Editing a minibinder against a Paenibacillus DinB-like protein

The target was a DinB-like domain-containing protein from Paenibacillus, with the sequence: MEQSSDNKRPSLDMSYLRHGRFVNIKASIKDLRELKDIVERKFSMKIEEIYQNLEATRDELIRALDGLSKEQLNRQIASSSWSICQVCQHLAKTEELYVVAIMRGLKSKEDSLLEKKSLDFLLDRSKRLTAPDIVKPTDEILEYEEIIERLSHSREKLYKLLNSVEDPSVLSKRQFTHPVFKEMLLIEWVKSVYLHEQRHTKQIHEIKAGF

The starting design was a 77-residue minibinder: QSMKLPYDRMEIELDYYTGGKIIPLNIDMTNKKGILKAIATYDGKIYTEIMKRKPNELFTTDDLVEIVREIIKEVLK

Predicted starting complex, target first:
Amino acid sequence: MEQSSDNKRPSLDMSYLRHGRFVNIKASIKDLRELKDIVERKFSMKIEEIYQNLEATRDELIRALDGLSKEQLNRQIASSSWSICQVCQHLAKTEELYVVAIMRGLKSKEDSLLEKKSLDFLLDRSKRLTAPDIVKPTDEILEYEEIIERLSHSREKLYKLLNSVEDPSVLSKRQFTHPVFKEMLLIEWVKSVYLHEQRHTKQIHEIKAGF
Amino acid sequence: QSMKLPYDRMEIELDYYTGGKIIPLNIDMTNKKGILKAIATYDGKIYTEIMKRKPNELFTTDDLVEIVREIIKEVLK
């Protein structure tokens, strides 16, 4: 069941992006205006949009889970379909894998010549994507709190990694190979986390409609 | 126009060049405590400036510029 048309995106207030972020900057300046530029360059408009989207899609996911019983969270509508719990397990496992990929791409010293790819297909539920075995969920039956803990754990790893990046522009310069999308810029890997989450929140609403 | 700093903690190691001098600064921002602190060590002296905010208010890039301006004024006095 989709959210009503009256839902609004969160404001651009950055306060909700404060989860565990630490930044270290080293610089030499001769004009105080340079300090402002250096700090603003570190926190680019793209990184700001990423944090805002990560929080927004997580808020939508949590709202989709709220009020569901343990039985509803673990109910499989059909034997070949994932439960809501299994969708959430998959999200957490995928995010952890993406954190590793981004971290490995950050160790590369070669700048990418790739142009950015469109990722809009992740939002289109009419296209079926098959999960690799390493990110497939288990048959575990989880309580709401256990589901939230796993989702929070993987997100904390992502925030820690992103907070460690001294020059965010590097995310638009380096790449790592995705098994399906092939060569992707690191910024595209990060964007994929919240787009993938949004896609699966739509799936959760589809499951709920079958209740 | 001033960017809010949504970090829990920010540390800046800064060399400020003015009038043929190099003034090394350390800036430490802890948003949860609402504290922005600058420390300069120059010519055997230690200078400190502190700016405070409510715990739910974020410091901005203008606040960074201001605390550095104030500590440099003290160093060059």
């Amino acid at each position: 069941m989709e959210q009503s048309s009256d839902n609004k995106r969160p404001s651009l207030d950055m306060s909700y992006l404060r989860h565990g972020r630490f930044v270290n900057i080293k610089a030499s300046i001769k004009d105080l205006r340079e300090l402002k530029d250096i700090v603003e360059r570190k926190f680019s408009m793209k990184i700001e949009e990423i944090y805002q989207n990560l929080e927004a899609t997580r808020d939508e996911l949590i709202r989709a889970l709220d009020g569901l019983s343990k039985e509803q969270l673990n109910r499989q509508i059909a034997s070949s379909s994932w439960s809501i719990c299994q969708v959430c397990q998959h999200l957490a496992k995928t995010e952890e894998l993406y954190v590793v990929a981004i971290m490995r791409g950050l160790k590369s010293k070669e700048d990418s010549l790739l142009e950015k790819k469109s990722l809009d297909f992740l939002l289109d539920r009419s296209k079926r994507l098959t999960a690799p075995d390493i990110v497939k969920p288990t048959d575990e039956i989880l309580e709401y709190e256990e589901i939230i803990e796993r989702l929070s754990h993987s997100r904390e790893k992502l925030y820690k990694l992103l907070n460690s990046v001294e020059d965010p522009s590097v995310l638009s310069k380096r790449q790592f190979t995705h098994p399906v999308f092939k060569e992707m810029l690191l910024i595209e890997w990060v964007k994929s986390v919240y787009l993938h989450e949004q896609r699966h929140t739509k799936q959760i609403h589809e499951i709920k409609a079958g209740f | 126009q001033s960017m809010k700093l949504p970090y829990d903690r920010m540390e800046i190691e800064l060399d400020y060049y003015t009038g043929g001098k190099i003034i090394p600064l350390n800036i430490d921002m802890t948003n949860k405590k609402g504290i922005l602190k600058a420390i300069a060590t120059y010519d055997g002296k230690i200078y400190t400036e502190i700016m405070k905010r409510k715990p739910n208010e974020l410091f901005t890039t203008d606040d960074l510029v201001e605390i550095v301006r104030e500590i440099i004024k003290e160093v060059l006095k």

The site combined an exposed strand, target F22 to I29, with the helical stretch that follows it. Binder residues 9 to 17 paired with that strand through backbone hydrogen bonds. The binder's helix lay against target L32, K36 and V39, with binder D62 forming a salt bridge to K36, while its N-terminal loop reached target E40 and F43.

All structures and binding effects described here were computed, not measured. In each round, a script edited the binder of the working design, meaning the best one up to that point.

1. Consider I12M+E13R, which was predicted to worsen binding greatly. No reliable bound structure emerged. Binder I12 had rested against target I25, while E13 paired with the backbone of target I25 and A27 and lay beside K26. Arginine next to that lysine could be repelled, and methionine lacks the branching that suits isoleucine to a strand, but the two effects could not be separated.

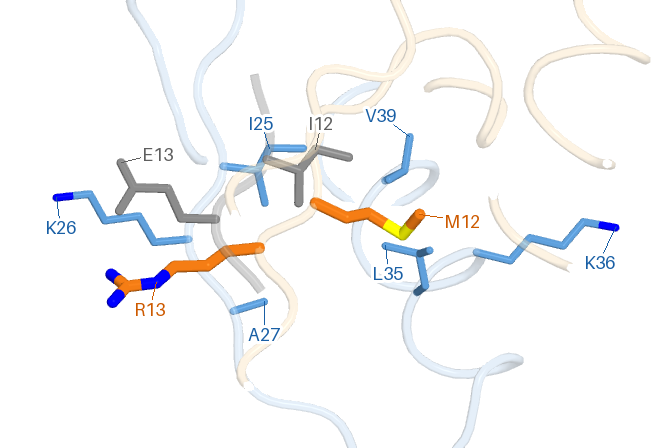
I12M+E13R overlaid on the earlier pose near target I25, K26 and A27, with old side chains gray, new ones orange and target residues blue. Each close-up shows one of several predicted models, with close polar atoms joined by dashes; some don't hold up in repeat predictions, and the text doesn't count them.

2. For E13L+D15E, the predicted consequence was that binding worsened. Both positions kept their backbone pairing, and binder E15 added a hydrogen bond to target S28, although binder D8 lost touch with target G20. L13 still lay against target K26 but could not complement its charge, a loss that may have outweighed the new bond.

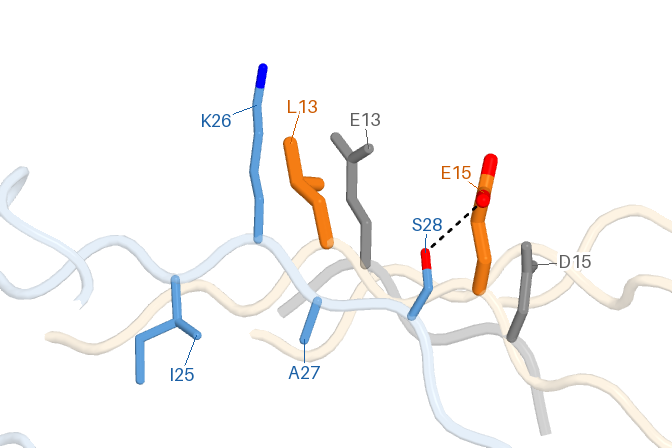
E13L+D15E with target I25, K26, A27 and S28.

3. Relative to the working design, P6Y+D8K made the modelled interaction much weaker. Binder P6 had sat against target F43, whereas tyrosine found no lasting partner. K8 kept the backbone pairing with target R21 but lost aspartate's hydrogen bond to target G20. The binder also moved, separating its I12 from target I25. Losing proline's rigidity or placing a positive charge beside R21 could each have unsettled the loop.

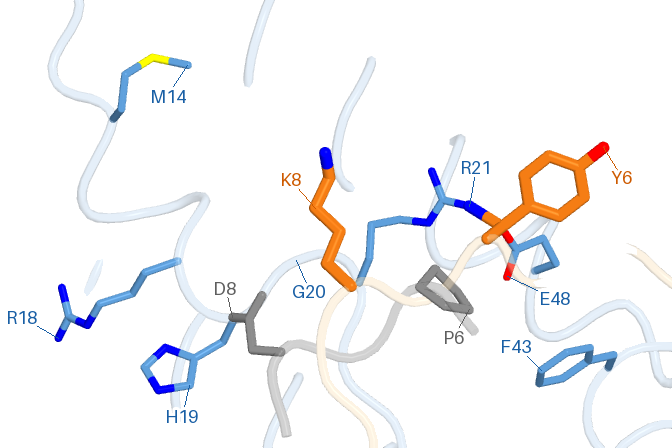
P6Y+D8K with target G20, R21 and F43 among the surrounding residues.

4. Modelling suggested that, upon E11P+Y16F, the binder lost affinity. Binder E11 had paired with both target V23 and I25; proline, which has no amide hydrogen to donate, lost the bond to V23. F16 retained tyrosine's contacts with target I29 and L32 and also reached K30 and D31. The interrupted strand pairing seemed the likelier cause, despite this broader contact.

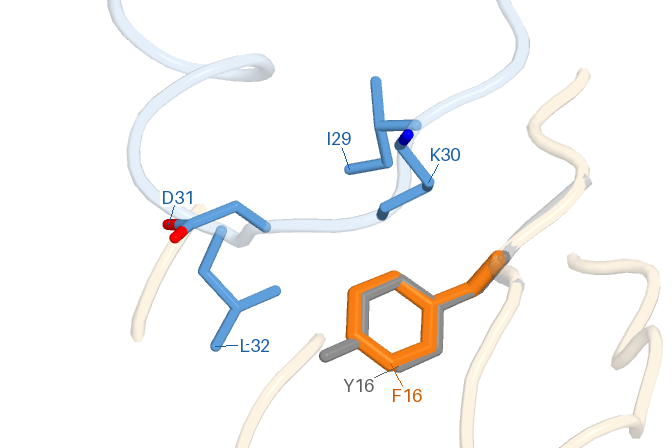
Y16F with target I29, K30, D31 and L32.

5. Against the target, the Y17K+D43K variant was predicted to perform better, and it became the working design. K17 preserved tyrosine's backbone pairing with target I29 and its contacts with S28 and K30, and now also leaned on I29. Binder position 43 had no persistent target contact before or after. The binder settled differently, with its M3 and K4 making backbone hydrogen bonds to target E40, D167 and S169. This anchoring may have helped, but neither edit could be credited alone.

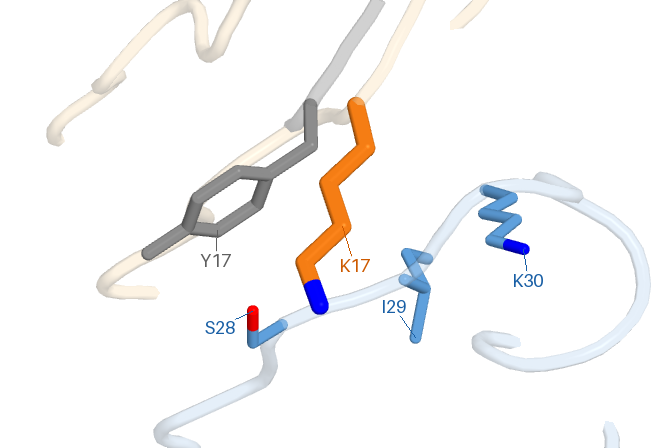
Y17K with target S28, I29 and K30.

6. Consider L64M, which lowered the predicted affinity. Leucine in the binder's helix had by now nestled against target L35 and V39, whereas methionine only grazed L35. The binder moved, and the N-terminal hydrogen bonds gained in round 5 disappeared. A branched side chain apparently fitted this hydrophobic patch better than a slender, flexible one.

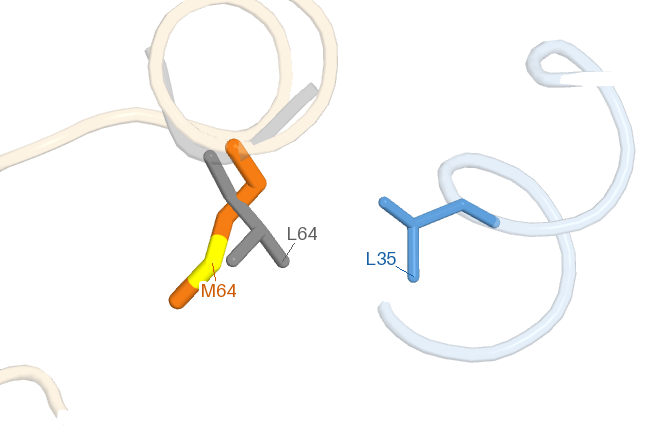
L64M with target L35.

7. With R9E+E13K, the computed result was far poorer binding. The complex could not be modelled with confidence. Binder R9 had paired with target R21 and V23 and lain against F22, while E13 had flanked target K26. As in round 1, a positive charge at position 13 accompanied a large loss, consistent with repulsion from K26, although R9E might also have contributed.

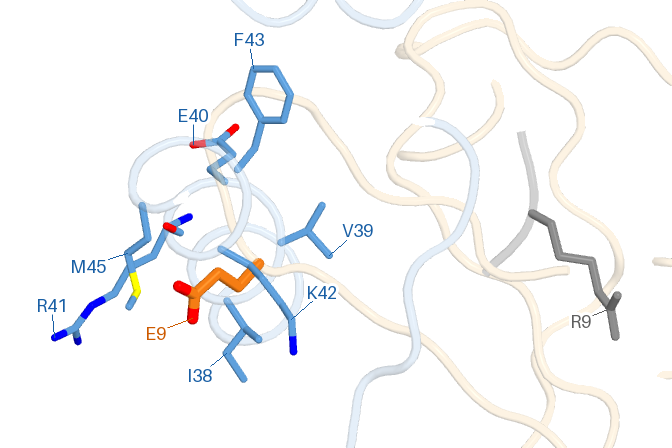
R9E overlaid on the earlier pose, with target residues I38 to F43 and M45.

8. Compared with the working design, K17M made the predicted interaction much weaker. No dependable bound arrangement was found. Lysine had closed the binder's paired strand against target S28, I29 and K30. Methionine is similar in length but lacks a polar tip, which both lysine and the original tyrosine possess. That might matter at an exposed strand end, though the contacts did not explain so large a loss.

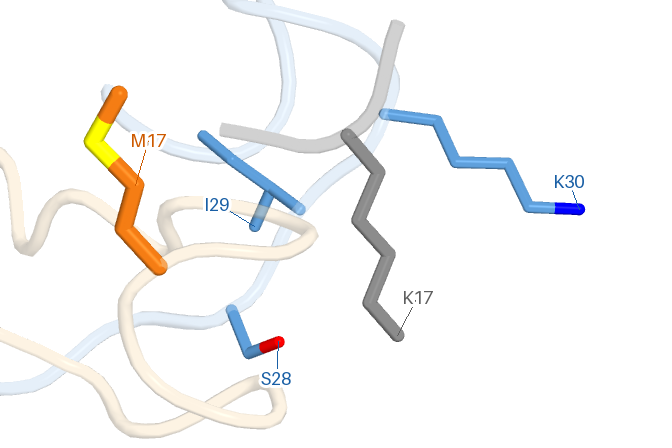
K17M overlaid on the earlier pose, with target S28, I29 and K30.

9. Modelling suggested that, upon P6Y+R9E, the binder lost much of its affinity. Its placement on the target became uncertain. Binder P6 had touched target F43 and S169, just ahead of the strand pairing at R9. P6Y had now accompanied large losses with two different partner edits, suggesting that this loop suited a compact, rigid proline better than a bulky aromatic ring.

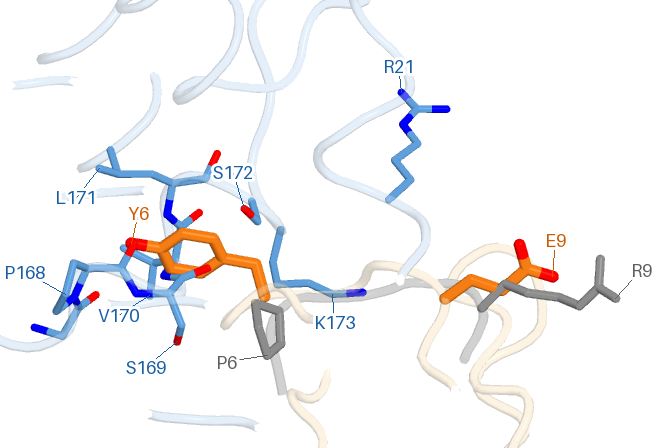
P6Y+R9E overlaid on the earlier pose, with target R21 and D167 to K173.

10. The R9E+D15N variant was predicted to perform worse than the working design. E9 kept arginine's contacts with target R21, F22 and V23, and N15 kept aspartate's with target A27, S28 and I29. Further away, binder M3 and K4 lost their backbone hydrogen bonds to the target. The local contacts therefore offered no explanation, though the loosened N-terminus may have mattered.

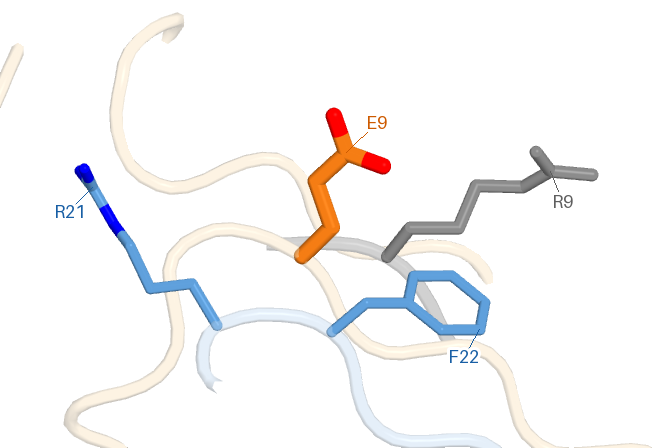
R9E with target R21 and F22.

11. Consider I46T, which improved predicted binding and was carried forward. Neither isoleucine nor the smaller, polar threonine maintained contact with the target from this position in the binder's fourth strand. Elsewhere, binder N31 gained a backbone hydrogen bond to target K173, and binder Y7 left target R21. The benefit was presumably indirect, and the contacts did not reveal how it arose.

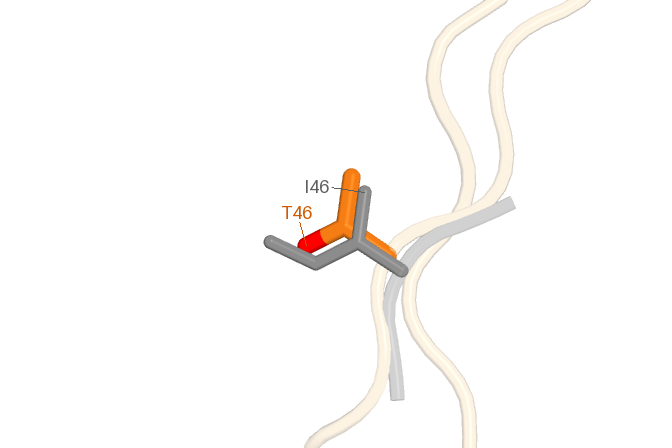
I46T, with no target residue close enough to be drawn.

12. For E11D+N31Q, the computed consequence was that binding worsened greatly. D11 retained its pairing with target V23 and I25 and added a backbone hydrogen bond to N24, but Q31 lost asparagine's link to target K173. The binder repositioned, and its K4 and P6 parted from target S169. Aspartate's poor suitability for strands and the lost K173 link were both plausible causes.

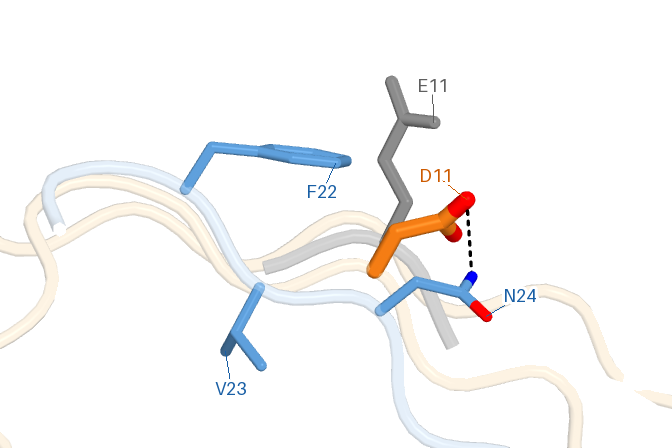
E11D with target F22, V23 and N24.

13. Relative to the working design, K4L+D15N made the modelled interaction stronger, and both edits were kept. L4 gave up lysine's backbone bond to target D167, retained the one to S169, and lay against target K173. Binder L5 took over from N31 in hydrogen bonding to K173, and binder Y7 reached target R21 and F43. N15 made the same contacts as aspartate. Leucine may suit the aliphatic stem of K173 better than another lysine would, although K4L was never tested alone.

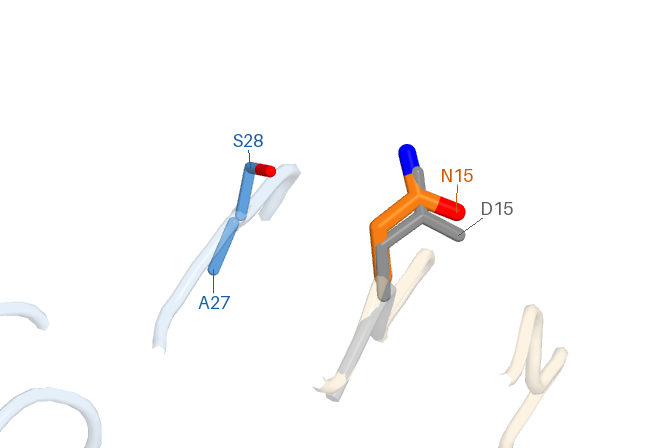
D15N with target A27 and S28.

14. Modelling suggested that, upon R9E alone, the binder retained its affinity. Glutamate lost arginine's contact with target F22 but kept the backbone bonds to target R21 and V23. In this background, position 9 seemed to contribute mainly through its backbone. That pointed toward the partner edits in rounds 7 and 9, although the working design had since changed. The edit was not adopted.

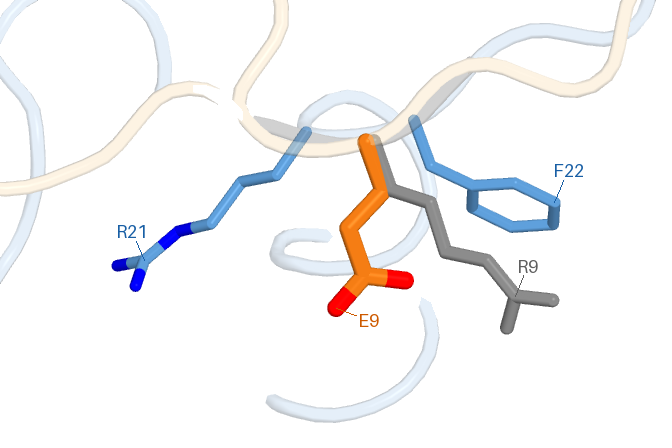
R9E with target R21 and F22.

15. Against the target, the R9E+I72V variant was expected to perform worse than the working design. E9 behaved as in round 14, where it was neutral, which implicated I72V. Valine in the binder's helix still touched target L32, as isoleucine had. Being smaller and less suited to a helix, it may have supported that hydrophobic contact less well.

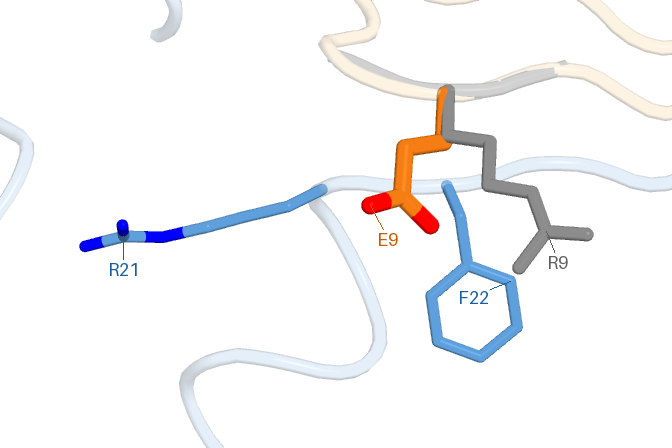
R9E beside target R21 and F22.

16. Consider R9E+L25I, which left predicted binding about the same and was not kept. E9 again held its backbone pairing without touching target F22. Binder position 25, in the second strand, stayed off the interface with either side chain. Binder I72 lost contact with target L32 at no evident cost, so that contact alone could not account for round 15.

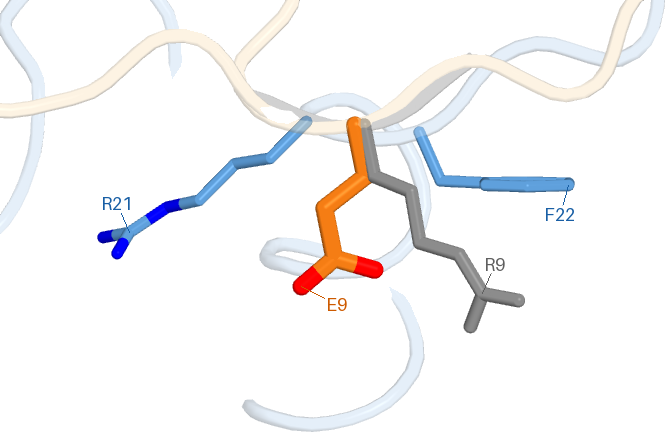
R9E and the target residues R21 and F22.

17. With R9E+E70M, computed binding held, and the working design remained unchanged. E9 still paired with target R21 and V23. Position 70 lay in the binder's helix but did not engage the target as glutamate or methionine, so the added hydrophobic side chain apparently had nothing there to bind.

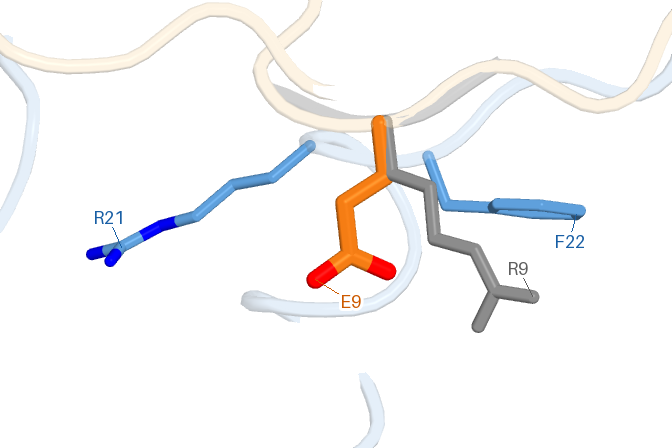
R9E shown with target R21 and F22.

The best design overall was that of round 13, which carried K4L+D15N+Y17K+D43K+I46T and was predicted to bind far better than the start, with a confidently modelled interface. Its sequence was: QSMLLPYDRMEIELNYKTGGKIIPLNIDMTNKKGILKAIATYKGKTYTEIMKRKPNELFTTDDLVEIVREIIKEVLK

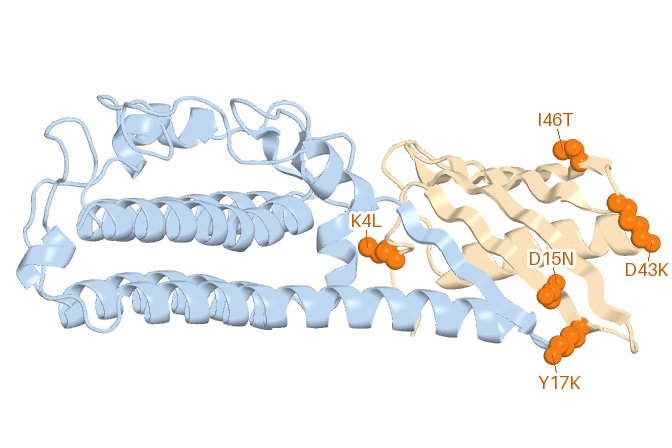
The final complex, with the target pale blue, the binder pale orange and side chains that differ from the start as orange spheres.

The predictions favor a binder that pairs without interruption along target R21 to I29. On that binder strand, position 9 accepted either charge in the final background, while position 11 fared best as glutamate, with proline and aspartate appearing only in poorer variants. I12 and L14 supplied hydrophobic contacts to target I25 and I29. Position 13 appeared to prefer an acid beside target K26, and position 17 favored lysine, with methionine to be avoided.

Along the binder's helix, the models favor branched hydrophobic side chains at positions 64, 65, 68 and 72, covering target L32, L35 and V39, with D62 opposite target K36. Methionine at 64 and valine at 72 were both unfavorable. In the N-terminal loop, the best model placed binder M3, P6 and Y7 against target F43, and binder L4 and D8 against target K173, the latter as a salt bridge; tyrosine at 6 and lysine at 8 appeared only in much poorer variants. Away from the interface, the predictions favor threonine at binder position 46, for reasons the contacts left unexplained.